# Nanobody replacements at a helical site of NrdR

A tyrosine flanked by small hydrophobic side chains marked the site on the target, the ATP-cone domain of the transcriptional repressor NrdR from Cereibacter sphaeroides. The binder was a 122-residue nanobody. All structures and binding outcomes were computed, and none was measured experimentally.

Target sequence: LVVIKSSGKREDFDRTKLERSIRIAMQKRPIEPERIDQMISGIVRRLESLGDTDIPSKVIGEIVMESLARIDTVAYVRFASVYKNFQAADD

Starting nanobody: EVQLVESGGGLVQPGGSLRLSCAASGFTISSSIMAWYRQAPGKGRELVAGIYENGEIDYADSVKGRFTISRDNAKNTLYLQMNSLRPEDTAVYYCAAFIRPGPYSSRFPEYWGQGTLVTVSS

The two are predicted to dock like this:
Amino acid sequence: LVVIKSSGKREDFDRTKLERSIRIAMQKRPIEPERIDQMISGIVRRLESLGDTDIPSKVIGEIVMESLARIDTVAYVRFASVYKNFQAADD
Amino acid sequence: EVQLVESGGGLVQPGGSLRLSCAASGFTISSSIMAWYRQAPGKGRELVAGIYENGEIDYADSVKGRFTISRDNAKNTLYLQMNSLRPEDTAVYYCAAFIRPGPYSSRFPEYWGQGTLVTVSS
């Protein structure tokens, strides 16, 4: 699974980095750890289901934002700053 | 057209206070998620405070107890009262709105103001 940065740079998908960013957004939220794990696993499965195409980093951000909006609006708003930095700072 | 216009930034001494305002137009803030973010020089943008549709309020740990987010629905204006200001609070402060397009939408379009600069320095 390959990620394409806004600069055009290609790199392998880093699940650990994605998970860390999500857990920071979920910090101190009253959401069961199992539910967070399930959401992350679901996000990874969705990304893998996109097949053999390269994935723009913006698409990864969009999928995470969609998942957070369903689970916890506060985490969603927290992650919006990560998403915004991601678009501007090229991750 | 959705517009957010921040004001109230400026130079203030450590320990001082400022009140930021965000005048909103093109939508009603009472039915939206409203938040303040900031971006310090050389750093990424970070959430400062959010006020949510259910009345829940979220503060960054670094500002909790010193900053208060509020809104005046009659004026369609979001506020950030900043007390006990520190040099590390120096940043451009941005008002943001997350407007739900419908009840089943999994994502909200986000709108950002242009920012207002706060400098805390002796």

Numbering ran sequentially along each chain, not by an antibody scheme. Initially, the binder's CDR3 lay against that tyrosine, target Tyr76, while CDR2 and the framework covered target Val74, Val77 and Arg78. Each variant was made from the best nanobody so far, the incumbent.

## 1. Tyr52Val

Tyr52 in CDR2 rested on target Thr73, Val74 and Val77. Of the starting design and the variant, the better predicted binder was the variant, which became the incumbent.

Valine kept Thr73 and Val74 but gave up Val77, and binder Glu56 gained contact with Val74. CDR3 lost contacts with target Glu66 and Tyr76, including a backbone hydrogen bond. The compact side chain may have let CDR2 settle more closely onto this patch of small residues.

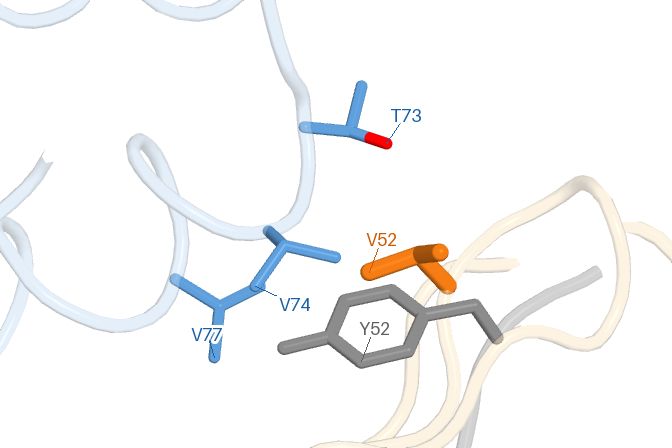
Tyr52Val beside target Thr73, Val74 and Val77, with the old side chain gray, the new one orange and target residues blue. Dashes in these pictures mark polar contacts in a single prediction; some don't hold up in repeat predictions, and the text doesn't count them.

## 2. Val52Gln/Glu56Leu/Asp58Tyr/Phe98Met

In CDR2, Val52, Glu56 and Asp58 surrounded target Val74, the two acids forming salt bridges with target Arg29 and Arg78, respectively. Phe98 in CDR3 lay against target Tyr76 and Ala80. The variant's predicted affinity came out far behind the incumbent's.

No reliable pose emerged. Removing both salt bridges while altering hydrophobic packing was a plausible cause, although no single replacement could be blamed.

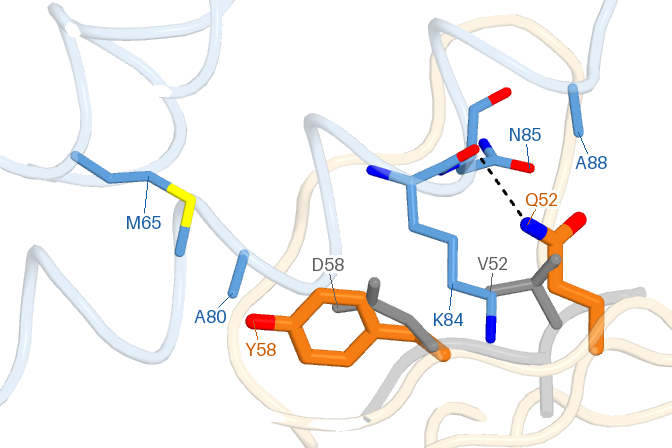
Val52Gln and Asp58Tyr, with the old binder laid onto the new pose, and target Met65, Ala80, Lys84, Asn85 and Ala88.

## 3. Ile33Val/Glu53Leu/Glu56Tyr/Ser106Thr

Ile33 in CDR1 contacted target Thr73, which Glu53 in CDR2 only grazed. Binder Glu56 paired with target Arg29, and Ser106 in CDR3 brushed target Glu66. These replacements were expected to weaken the complex greatly, and the incumbent stayed.

The binder could not be placed with confidence. As in variant 2, the acid facing Arg29 was gone, which suggested, without proving, that it mattered.

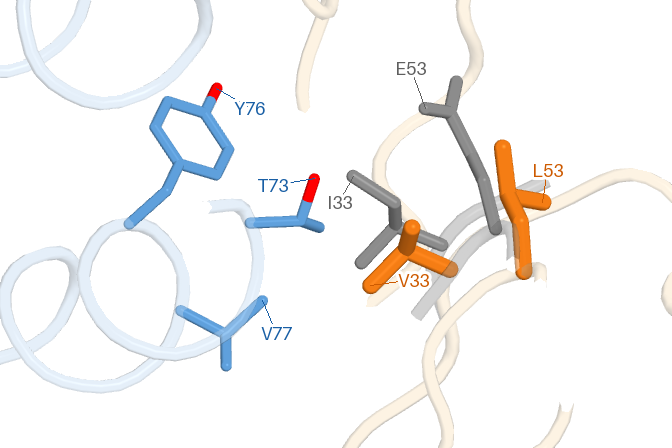
Ile33Val and Glu53Leu with target Thr73, Tyr76 and Val77.

## 4. Phe108Leu/Glu110Asp

In CDR3, Phe108 leaned on target Ala69 and Tyr76, while Glu110 just reached target Tyr83 and Lys84. Relative to the incumbent, the pair made a far poorer predicted binder and was dropped.

The pose was too uncertain for contacts to explain the loss, and the effects of the two shortened side chains could not be separated.

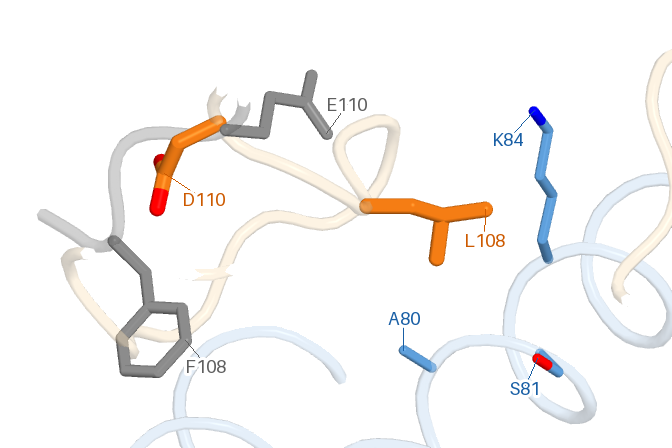
Phe108Leu/Glu110Asp, with the old binder laid onto the new pose, and target Ala80, Ser81 and Lys84.

## 5. Ser106Asn

Ser106 in CDR3 made only marginal contact with target Glu66. Neither the variant nor the incumbent was predicted to be the better binder, so serine stayed.

Asparagine reached target Arg70, and binder Arg107 gained a salt bridge with Glu66. Such polar contacts may only have repaid the cost of displacing water.

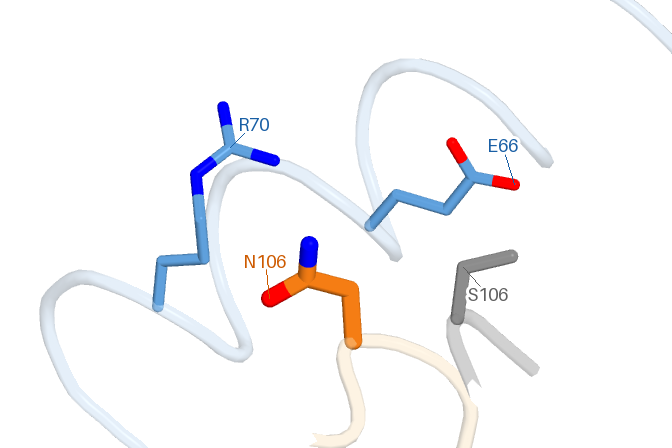
Ser106Asn, with the old binder laid onto the new pose, and target Glu66 and Arg70.

## 6. Ser31Thr/Phe108Leu

Ser31 in CDR1 had no stable target contact, whereas Phe108 in CDR3 touched target Ala69 and Tyr76. The variant's modelled affinity came out ahead, and both replacements were carried forward.

Thr31 remained unengaged. Leu108 kept only Tyr76, while binder Ser106 settled against target Glu66 and Arg70. A smaller hydrophobic residue may have seated the loop better, though a contribution from Thr31 could not be excluded.

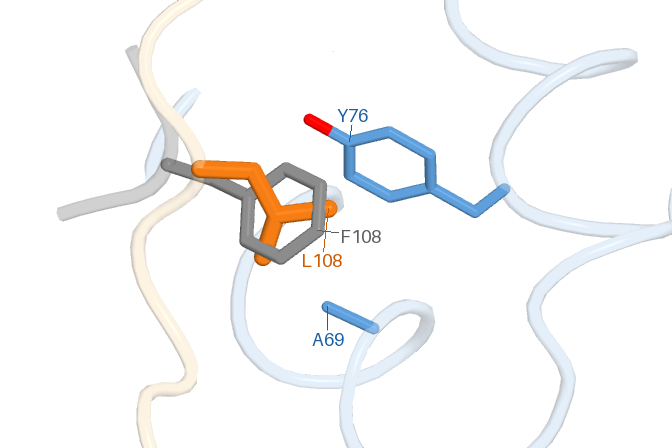
Phe108Leu with target Ala69 and Tyr76.

## 7. Ile57Leu

Ile57 sat between the salt-bridging acids of CDR2 without consistently touching the target. Its replacement was expected to weaken the complex and was not kept.

Leu57 made no lasting contact either. Binder Leu108 gained target Ala69, and binder Ser106 lost target Glu66. The effect was presumably indirect, and these shifts did not clearly explain it.

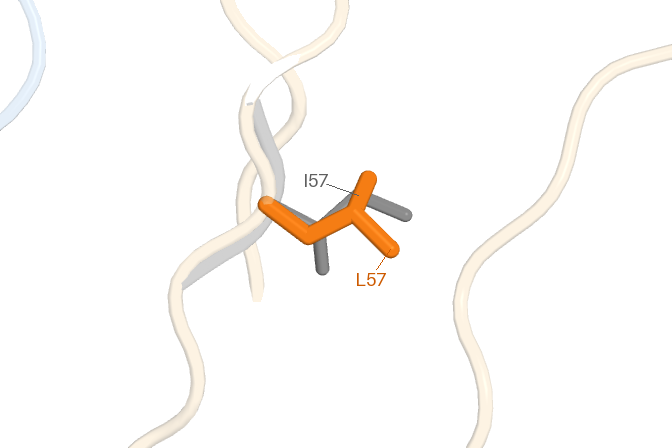
Ile57Leu, with no target residue close enough to draw.

## 8. Ser32Asn/Tyr104Gly

Neither Ser32 in CDR1 nor Tyr104 in CDR3 held a target contact. Relative to the incumbent, the pair made a roughly equivalent predicted binder and was not adopted.

Both new residues stayed off the interface. Binder Ser106 gained a hydrogen bond to target Arg70 and binder Leu108 reached target Ala69, but binder Arg107 approached target Arg46. Repulsion between the arginines may have offset the gains.

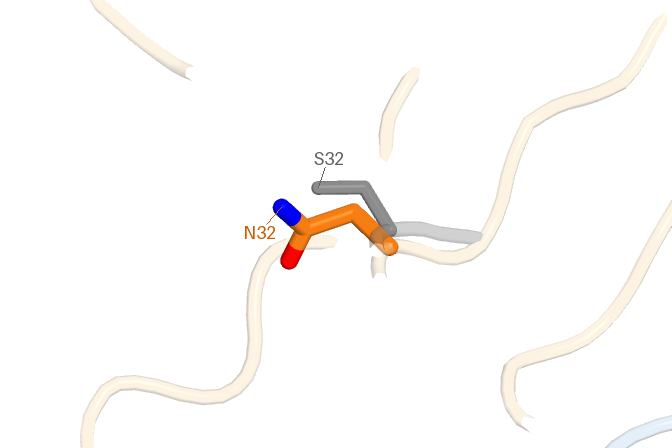
Ser32Asn, with no target residue near enough to show.

## 9. Tyr104Gly/Glu110Asp

In CDR3, Tyr104 lacked a regular target partner, and Glu110 skimmed target Tyr83 and Gln87. Of the two designs, the better predicted binder was the incumbent, by a wide margin.

The variant had no dependable pose. Because Gly104 had been tolerated in variant 8 and Asp110 also featured in variant 4, suspicion fell on the shorter acid, at least in these combinations.

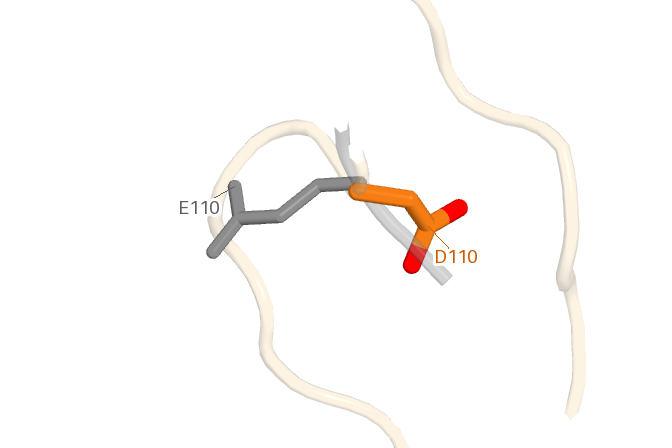
Glu110Asp, with the old binder laid onto the new pose and no target residue close enough to draw.

## 10. Glu110Met

Binder Glu110 lay at the interface edge, lightly touching target Tyr83 and Gln87. The variant's computed affinity came out behind the incumbent's, so glutamate stayed.

Methionine packed against Tyr83. Binder Leu108 gained contact with target Ala69 and a backbone hydrogen bond to target Tyr76, while binder Ser106 lost target Glu66. The additions apparently did not make up for the altered loop or the missing negative charge.

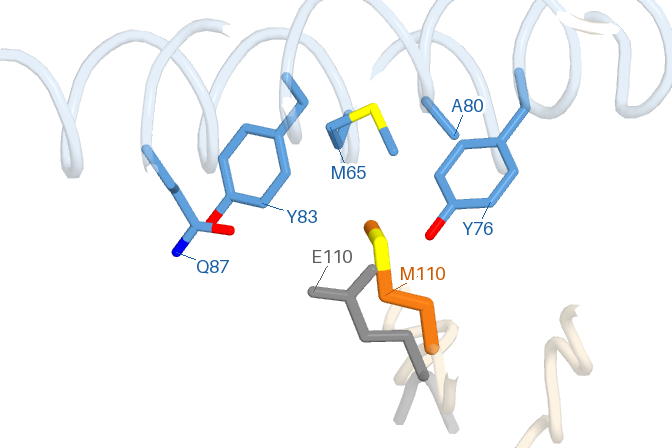
Glu110Met with target Met65, Tyr76, Ala80, Tyr83 and Gln87.

## 11. Ile57Leu/Tyr104Gly

Ile57 in CDR2 and Tyr104 in CDR3 both lacked persistent target contacts. Replacing them was expected to weaken the complex, and the incumbent stood.

Neither new residue engaged the target. Binder Asp61 formed a salt bridge with target Lys28, and CDR3 gained contact with target Tyr83 and a backbone hydrogen bond to Tyr76, but binder Ser106 lost target Arg70. As in variants 7 and 10, a lost Ser106 contact accompanied the decline, hinting that loop seating mattered more than added contacts.

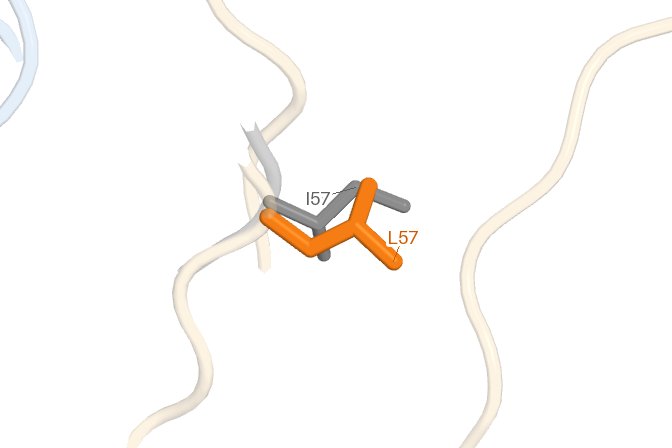
Ile57Leu, with no target residue within drawing range.

## 12. Ser32Asn/Ile57Leu/Tyr104Gly/Pro109Lys

Ser32 in CDR1, Ile57 in CDR2, and Tyr104 and Pro109 in CDR3 had no sustained contact with the target. Together, the replacements made a slightly better predicted binder, which became the incumbent.

The new residues also lay off the interface, and contacts did not explain the gain. Exchanging the rigid proline, the only previously untried replacement, may have relaxed CDR3, but its effect was not isolated.

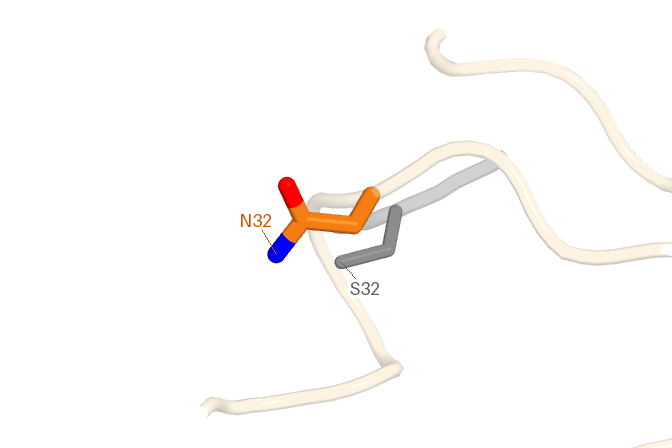
Ser32Asn, with no target residue close enough to appear.

## 13. Ser106Gly/Leu108Phe

In CDR3, Ser106 rested on target Glu66 and Arg70, and Leu108 on target Tyr76. Of the variant and the incumbent, the better predicted binder was the incumbent.

Phenylalanine spread across target Ala69, Thr73 and Tyr76, while glycine only grazed Glu66, Ala69 and Arg70. Binder Ile33 gained target Val77, and binder Arg100 lost its hydrogen bond to the Ala69 backbone. A bulkier ring and a flexible glycine may together have unseated the loop.

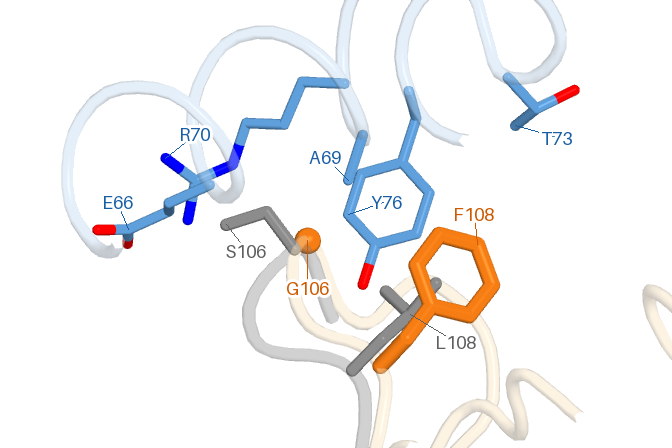
Ser106Gly/Leu108Phe with target Glu66, Ala69, Arg70, Thr73 and Tyr76.

## 14. Glu110Asp

Glu110 in CDR3 still made glancing contact with target Tyr83 and Gln87. The variant's predicted affinity came out about even, and the incumbent was retained.

Aspartate held no stable target contact, and binder Arg100 lost its hydrogen bond to target Ala69 at no evident cost. The large losses in variants 4 and 9 therefore probably depended on the accompanying sequence.

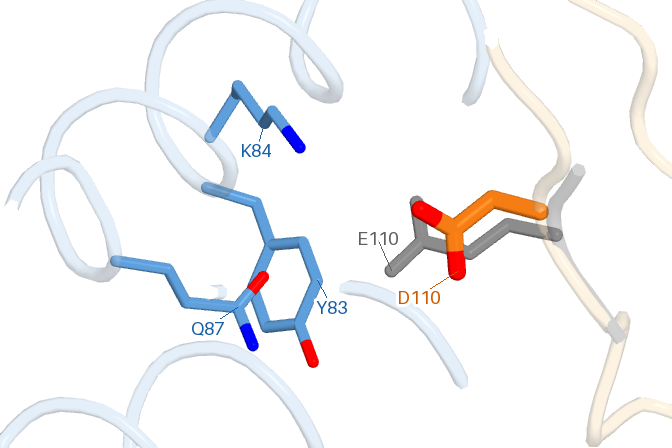
Glu110Asp with target Tyr83, Lys84 and Gln87.

## Final design

Variant 12 was the overall best, carrying Ser31Thr/Ser32Asn/Tyr52Val/Ile57Leu/Tyr104Gly/Phe108Leu/Pro109Lys. It was predicted to bind far better than the starting nanobody, with moderate confidence in the modelled interface.

Final nanobody: EVQLVESGGGLVQPGGSLRLSCAASGFTISTNIMAWYRQAPGKGRELVAGIVENGELDYADSVKGRFTISRDNAKNTLYLQMNSLRPEDTAVYYCAAFIRPGPGSSRLKEYWGQGTLVTVSS

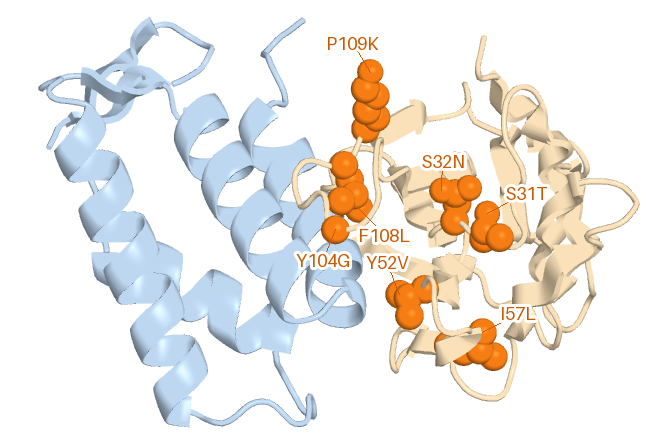
The final complex, with the target pale blue, the binder pale orange and side chains that differ from the start as orange spheres.

## What the predictions favored

The predictions favored compact hydrophobic side chains at two binder positions: valine at 52, against target Thr73 and Val74, and, less directly shown, leucine at 108, against target Tyr76. Binder Ile33, Tyr37, Arg45, Leu47, Phe98 and Trp112 covered the target from Thr73 to Asn85, though none was varied alone.

Around this core, the favored designs kept acids at binder positions 56 and 58, opposite target Arg29 and Arg78. A small polar residue, serine or asparagine, suited binder position 106 near target Arg70, and the final design paired binder Arg107 with target Glu66.

The predictions argued against multiple replacements that removed the CDR2 salt bridges, glycine at 106 combined with phenylalanine at 108, and methionine at 110. Glutamate was safest at 110, since Asp110, like Leu57, was tolerated only in some sequence backgrounds. Extra contacts alone were a poor guide to stronger predicted binding.